Editing a nanobody against a pentatricopeptide repeat protein

The target is a pentatricopeptide repeat-containing protein from Brassiceae, possibly a single domain of it: MTLAPLLKLCLHSGYVWASEAVHGYACKIGLDSDEFVGGGLVNIYLKFGKVKEGRVLFEEMPERDVVLWNLMLKAYLDMGFKEEAVELSSAFHRSGLYPNETTLRLLDRVSGDDSEGDK

The starting nanobody, numbered sequentially along its chain, is: QVQLVESGGGLVQAGDSLRLSCAASGRTISTYTVAWFRQAPGKEREFVAAIDRSGRTTYYADSVRGRFTISKDNAKNTVNLRMNSLKSEDTAIYYCAAIRFALLELVPNEPWYLYWGQGTQVTVSS

The two are predicted to dock like this:
Amino acid sequence: MTLAPLLKLCLHSGYVWASEAVHGYACKIGLDSDEFVGGGLVNIYLKFGKVKEGRVLFEEMPERDVVLWNLMLKAYLDMGFKEEAVELSSAFHRSGLYPNETTLRLLDRVSGDDSEGDK
Amino acid sequence: QVQLVESGGGLVQAGDSLRLSCAASGRTISTYTVAWFRQAPGKEREFVAAIDRSGRTTYYADSVRGRFTISKDNAKNTVNLRMNSLKSEDTAIYYCAAIRFALLELVPNEPWYLYWGQGTQVTVSS
């Protein structure tokens, strides 16, 4: 059984407690560190405002791609967690990953007031 | 959001000097780290020089150190590259690039720049 359909169901249904159950099951079968499953769980936690839980899972993943970094950065910025966004951007600079255009635009937001650039 | 336009390129002889300008519009250049990159025919684009947001810290590739000088002119909203003692090896398209955050040791790394000009050709004849 793959977790991808269950993750999609959690996202469409809006049930955050279902995502915690999927997270617990993924841990039981050893898939919580899988990049696809872990990334999906981070996304679900962030969607429902569980930013601390999303960050914990993000930090536990053995590998994180640039898309996942963008997801965390965007979540912090959209929720007004400026200090956390600054800290995460510093960690990204140290990650050795190359930014994509989305990353660069998010980092630009970390450094400035978005209202200045979007008008 | 910031637009960058390079100017000042041209054909010169070895040993000559040339001044490139990167004009910013849409936003003030004073809030940006600005760099020059260049691309010679058949080569990858390479870092030349950069200046931080404050205008106080400058960075240079080893190949141009002592010959090139980067500066900001906030009144004209430009970043300038004065190139002295030009060599045939300096022949390239020169690009201005910018980003609104501090890069520190990442300043020479091309993928970290979001905004780019179209480039200006510099040709140094022997």

All structures and binding outcomes here are computational predictions, not assay results.

Trial 1. Adding R27Y and Y115I to the binder should make binding far weaker. The binder's R27, in CDR1, forms a salt bridge with target E116, and its Y115, in CDR3, hydrogen-bonds to target D108. Tyrosine lacks the positive charge and isoleucine the hydroxyl, so each edit removes a partner for an acidic residue. The variant has no reliable pose, and the starting design stays.

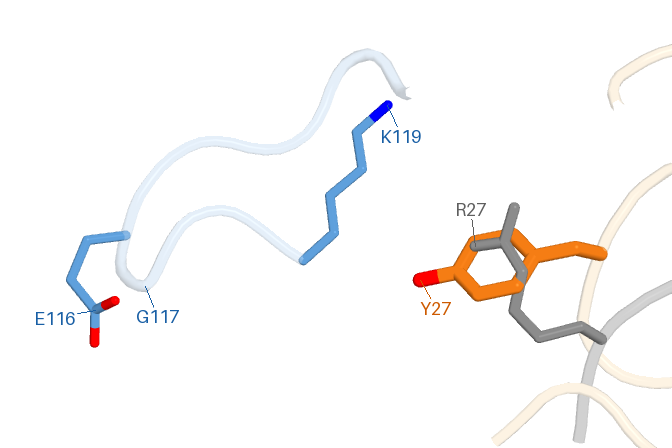
R27Y is shown near target E116, G117 and K119, with the old side chain gray, the new one orange and target residues blue. Only one of the repeated predictions is pictured each time, with dashes for its possible hydrogen bonds; the description keeps to bonds found in a majority of the models.

Trial 2. Once the CDR3 edits L103V and P111V are made, the binder is predicted to grip the target more tightly. V103 packs against target H93, which leucine only grazed. V111 gives up proline's packing on target Y98 for light contact with target P99 and L104. The shorter side chain at 103 may fit better, although neither edit is tested alone. Both are carried forward.

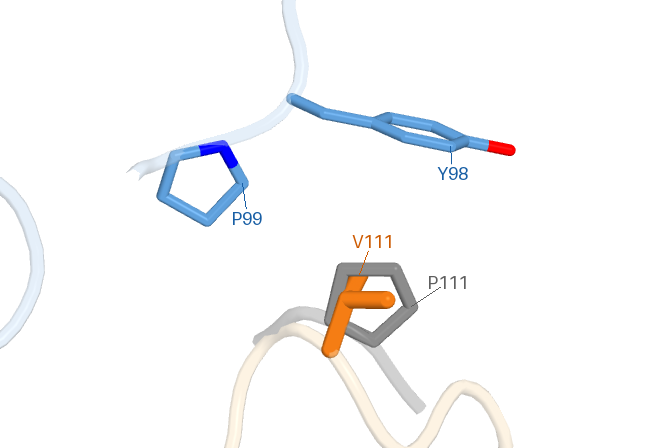
P111V is shown with target Y98 and P99.

Trial 3. V111G with Y115W yields a binder expected to grip much less firmly than the best design so far. Glycine removes a side chain near target P99 and L104 and makes the loop more flexible. Tryptophan replaces the hydroxyl that bonds to target D108 with a bulkier ring system. No dependable pose emerges, and both edits are dropped.

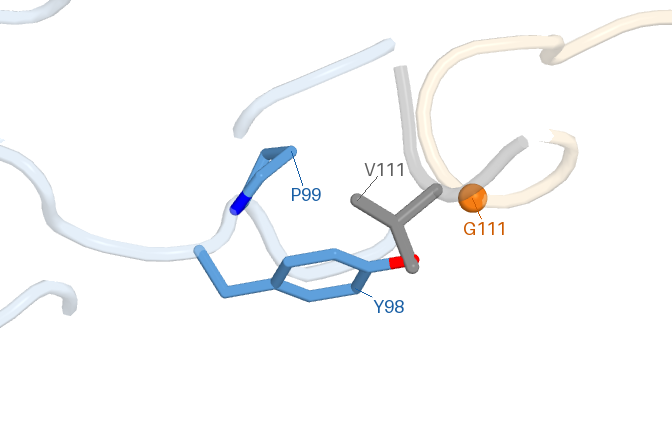
V111G is shown with target Y98 and P99.

Trial 4. Against the target, the R100V and L114Y form is predicted to perform far worse and is set aside. In CDR3, R100 makes salt bridges with target D108 and E116, which valine cannot do. L114 lies against target L104, R105 and D108, where tyrosine may be too large. The variant cannot be placed with confidence.

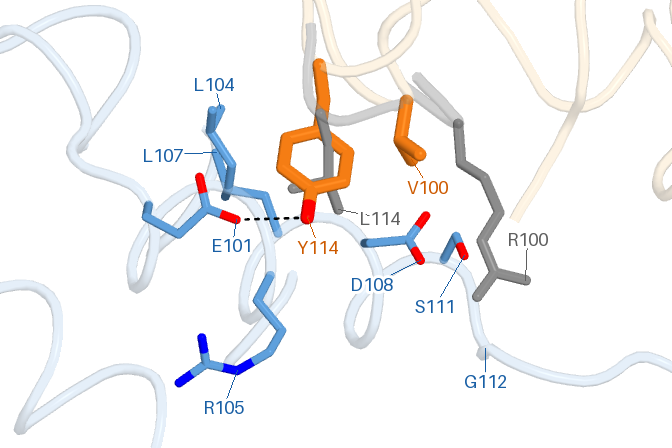
R100V and L114Y are shown with target L104, R105, D108 and nearby residues.

Trial 5. Adding F101V, W112H and Y113I, all in CDR3, should weaken binding greatly. The binder's F101 rests on target H93 and L107, and its W112 spans target F92, H93, P99 and L107. Its Y113 only brushes target L104. Shrinking the first two probably leaves a largely nonpolar patch poorly covered, but the new pose is uncertain. None of the edits is kept.

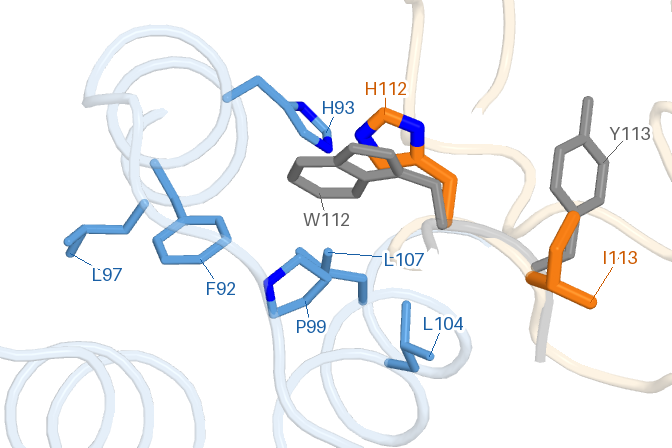
W112H and Y113I are laid onto the earlier pose near target F92, H93, P99, L104 and L107.

Trial 6. Once F101S and V111M are made, the modelled grip is looser than in the best design so far. Serine loses the ring's packing on target H93 and L107 and scarcely reaches target S111. The binder's R27 and R100 also lose their salt bridges to target E116. Methionine does pack on target Y98, but apparently cannot compensate, and the pair is discarded.

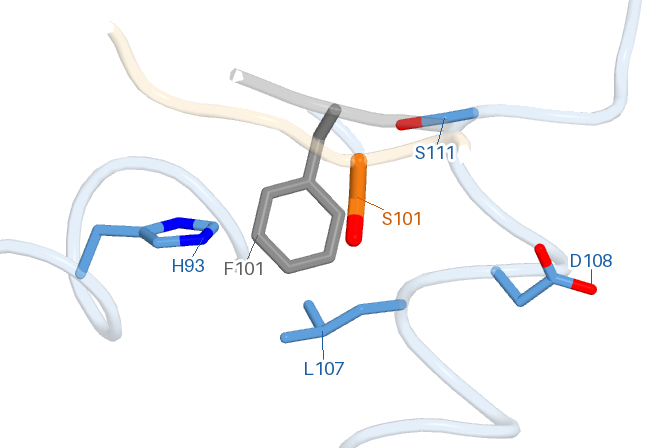
F101S is shown with target H93, L107, D108 and S111.

Trial 7. V103P with Y113S yields a binder predicted to hold far less firmly. Proline replaces the valine lying on target H93, restricts the backbone and removes its amide hydrogen, which could distort CDR3. Serine removes a ring that has little contact with target L104 but may support the loop. No reliable pose results, and neither edit stays.

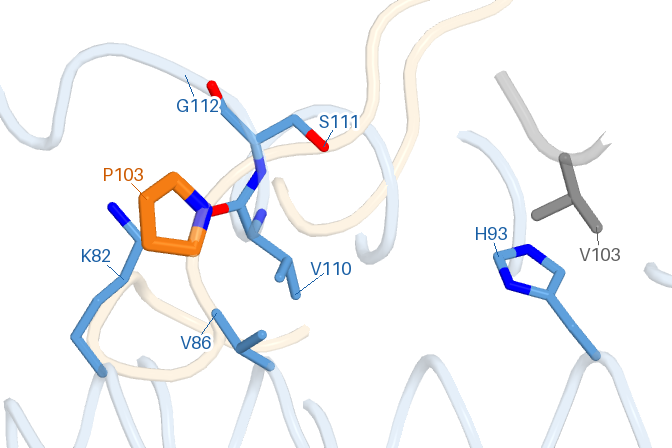
V103P is laid onto the earlier pose near target H93, V110 and S111.

Trial 8. The V111L and W112M form is computed to bind far worse and is dropped. Leucine enlarges a residue that only skims target P99 and L104. Methionine is nonpolar but lacks the broad, flat face that tryptophan lays across target F92, H93, P99 and L107. As with histidine at 112, the pose is uncertain, which suggests a need for the large ring, although both trials include other edits.

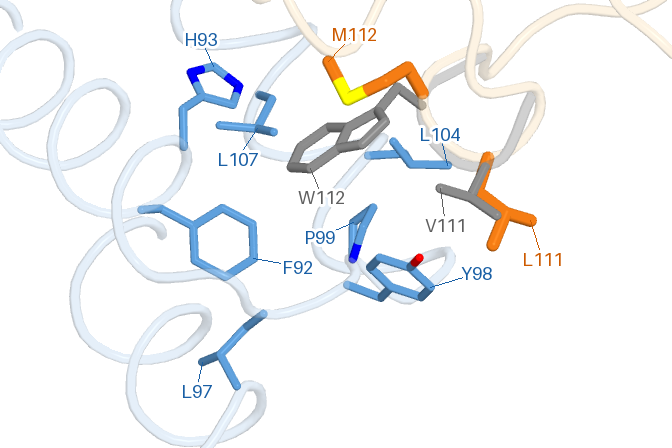
W112M and V111L are laid onto the earlier pose near target F92, H93, Y98, P99 and L107.

Trial 9. Adding I29V, I99T and V111P should make binding weaker. Binder positions 29, in CDR1, and 99, in CDR3, have no steady target contact before or after. The restored proline packs on target Y98 again, and the binder's F101 gains contact with target S89. These contacts do not explain the decline. The trial 2 design remains the best so far.

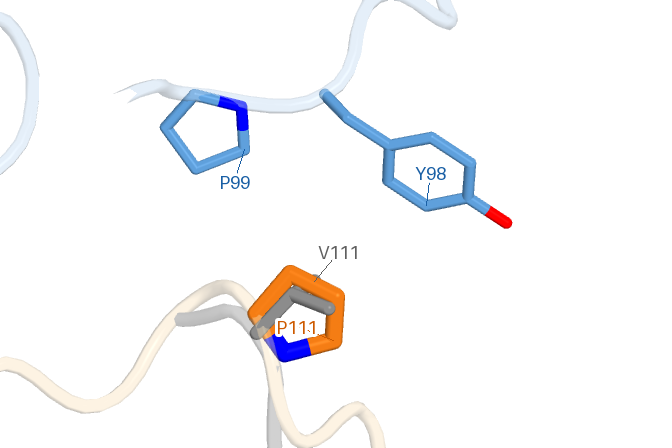
V111P is shown with target Y98 and P99.

Trial 10. Once T31D, F101N and A102L are made, the binder is expected to grip more tightly. Position 31, in CDR1, stays clear of the target, and L102 newly brushes target H93. N101 trades packing on target H93 and L107 for slight contact with target S111, while the binder's R27 and R100 lose their salt bridges to target E116. Similar losses accompany the weaker binding predicted in trial 6, so the contacts leave this gain unexplained. All three edits are carried forward.

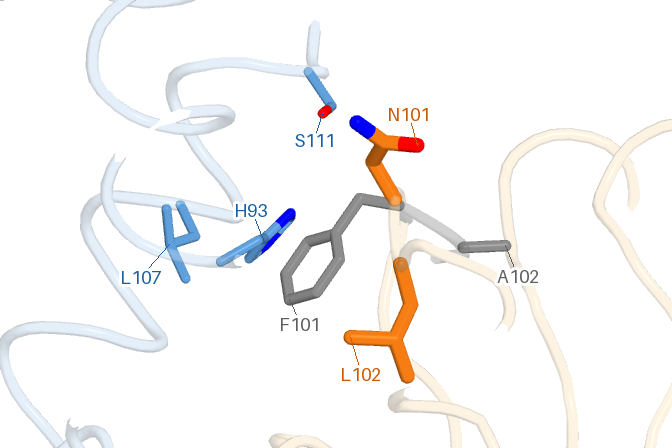
F101N and A102L are shown with target H93, L107 and S111.

Trial 11. I99N with Y113M yields a binder with a much less firm predicted grip. Both positions still graze target L104, although 99 no longer reaches target D108. The binder's R100 gains a hydrogen bond to the backbone of target D108, but both it and the binder's Y115 stop packing on that residue. The edits may act indirectly, by shifting the loop. Neither is retained.

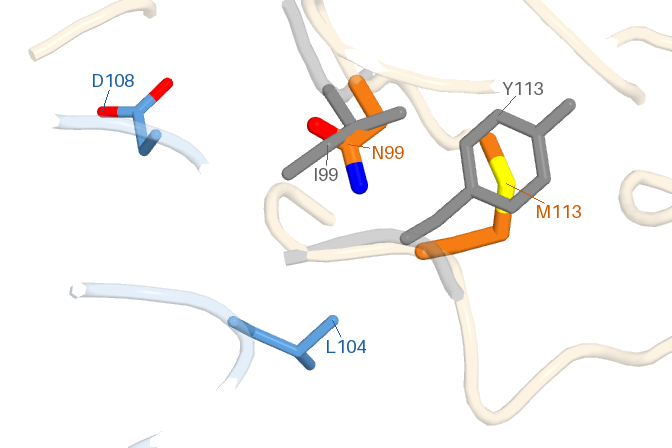
I99N and Y113M are shown with target L104 and D108.

Trial 12. Against the target, the I99T and N109Q form is predicted to perform better, and both edits are kept. T99 loses isoleucine's faint contacts with target L104 and D108, while Q109, in CDR3, grazes target Y98 as asparagine did. The larger changes lie elsewhere. The binder's R27 gains a salt bridge to target D108, and its R100 gains hydrogen bonds involving the backbone with target D108 and S111. These may outweigh the lost packing of R100 on target G112 and of Y115 on target D108. I99T also appears in the unsuccessful trial 9, so any benefit seems to depend on the surrounding sequence.

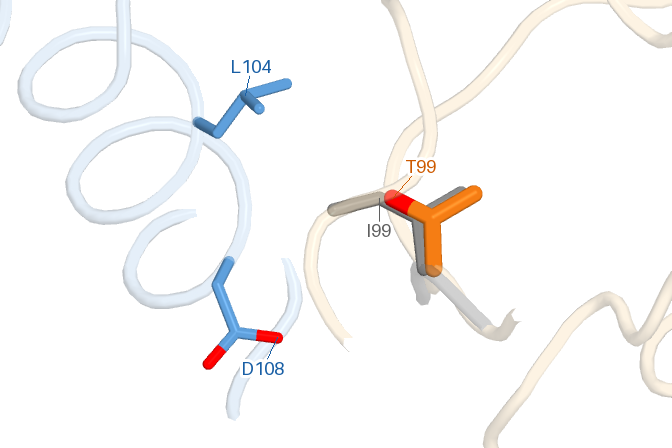
I99T is shown with target L104 and D108.

Trial 13. Adding Y32L, N101F and L114R should make binding far weaker. In the best design so far, N101 now hydrogen-bonds to target H93, S111 and the backbone of L107, a network that a phenylalanine side chain cannot sustain. Arginine at 114 would bring positive charge beside target R105, and leucine replaces a CDR1 tyrosine that grazes target D108. No trustworthy pose is found, and the edits are dropped.

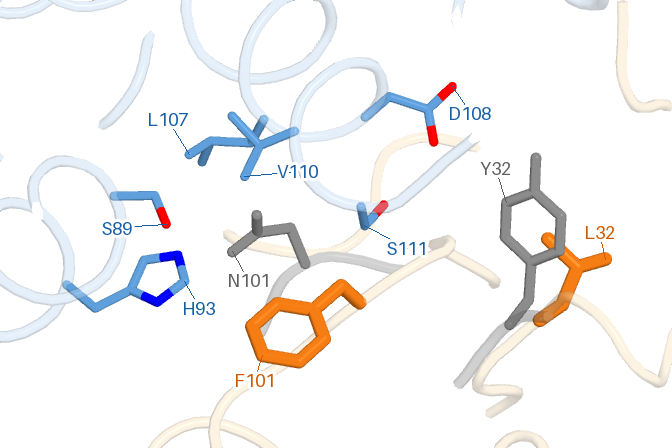
N101F and Y32L are shown with target H93, L107, D108, S111 and nearby residues.

Trial 14. Once T33I and L104R are made in the binder, its predicted grip is much looser. Neither original residue, in CDR1 and CDR3 respectively, touches the target steadily, and afterward only the arginine brushes target H93. Yet the binder's R27 loses its salt bridge to target D108, and its N101 loses hydrogen bonds to target L107 and S111. Residues outside the interface may thus help position those within it. Neither edit is kept.

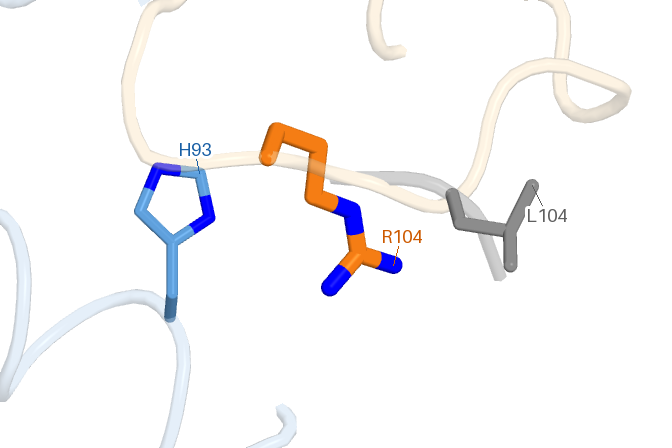
Binder edit L104R is shown near target H93, with the old binder laid onto the new pose.

Trial 15. R100L with L114S yields a binder expected to hold far less firmly. Leucine cannot reproduce arginine's salt bridges, which now reach both target D108 and E116. Serine is probably too small and polar to replace leucine against target L104, R105 and D108. The pose is unreliable, and the pair is discarded.

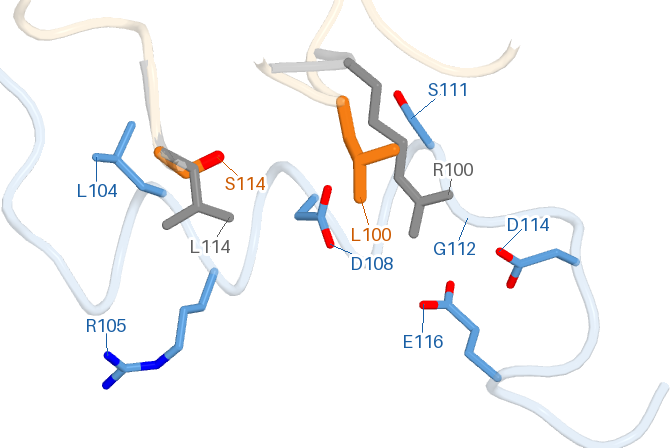
R100L and L114S are laid onto the earlier pose near target L104, R105, D108 and E116.

Trial 16. The L106N and L114E form is computed to bind far worse and is set aside. Both edits replace a packing CDR3 leucine with a polar residue, the first at target H93 and the second at target L104, R105 and D108. Glutamate might pair with target R105, but would also sit near the acidic D108. No convincing pose is found.

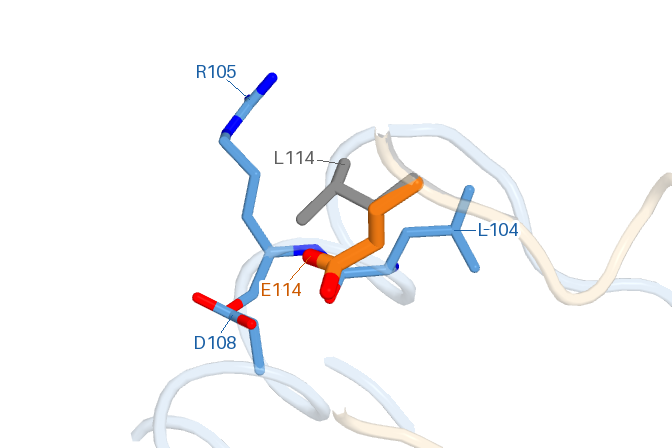
L114E is laid onto the earlier pose near target L104, R105 and D108.

Trial 17. Adding R27H and L114Q should weaken binding greatly. Histidine is shorter than arginine and mostly uncharged, making it a poor substitute in the salt bridge to target D108. Glutamine puts a polar amide where leucine packs on target L104, R105 and D108, so the trouble at 114 may go beyond charge. The variant has no dependable pose and is dropped.

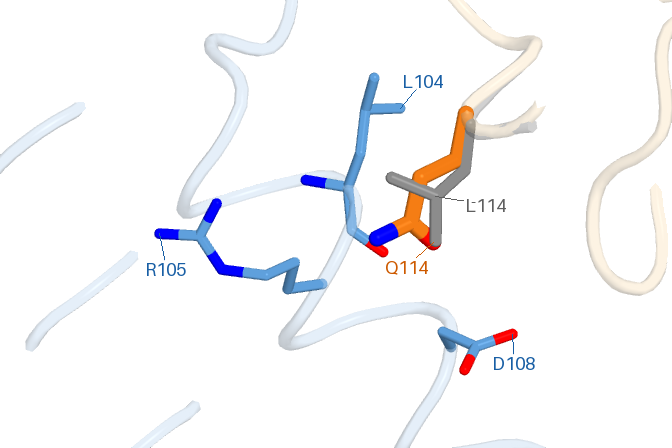
L114Q is laid onto the earlier pose near target L104, R105 and D108.

Trial 18. Once N101F and L102M are made, the binder is predicted to grip far more loosely. Phenylalanine packs on target S89 and H93 but gives up asparagine's hydrogen bonds, and methionine loses leucine's light touch on target H93. The binder's R100 loses its packing on target D108 and its backbone hydrogen bond to target S111. Although the binder's V111 gains packing on target P99, the new contacts seem a poor exchange. Neither edit stays.

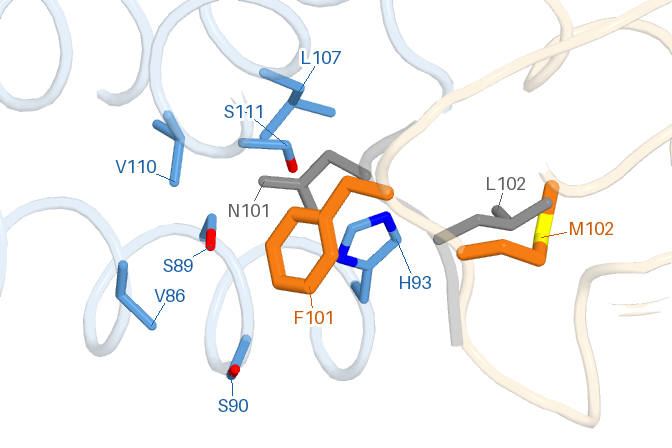
N101F and L102M are shown with target S89, H93, L107, S111 and nearby residues.

The best design overall comes from trial 12 and carries T31D, I99T, F101N, A102L, L103V, N109Q and P111V. It is predicted to bind far better than the starting design, with moderate confidence in the modelled interface.

Its sequence is: QVQLVESGGGLVQAGDSLRLSCAASGRTISDYTVAWFRQAPGKEREFVAAIDRSGRTTYYADSVRGRFTISKDNAKNTVNLRMNSLKSEDTAIYYCAATRNLVLELVPQEVWYLYWGQGTQVTVSS

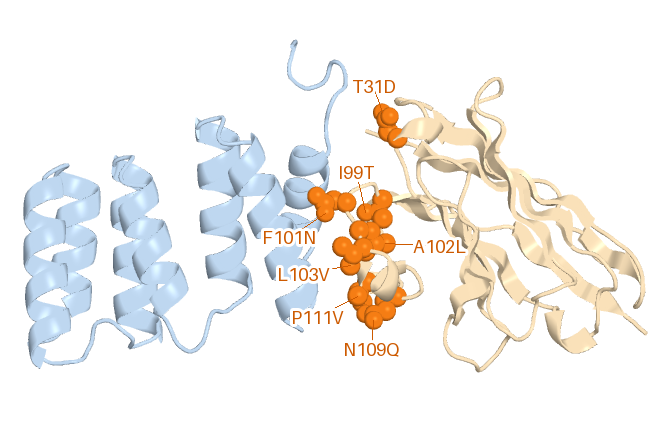
The final complex shows the target in pale blue, the binder in pale orange and the side chains that differ from the start as orange spheres.

The predictions favor a binder that meets the target's acidic D108 and E116 with arginines at 27 and 100, aided by a hydrogen bond from Y115 to target D108. In the final loop they favor asparagine at 101, whose amide can bond to the target around H93, L107 and S111. Nonpolar residues carry the rest. The binder's W112 covers target F92, H93, P99 and L107, and its L114 lies on target L104, R105 and D108. Its V103 and L106 pack on target H93, and its V111 now packs on target Y98.

The predictions disfavor removing either arginine, shrinking W112, putting a polar, charged or aromatic residue at 114, placing proline at 103, or returning phenylalanine to 101 in the final loop. Replacing Y113 or Y115 also accompanies poor predicted binding. Because every trial combines edits, these preferences are inferences, strongest where several different substitutions point the same way.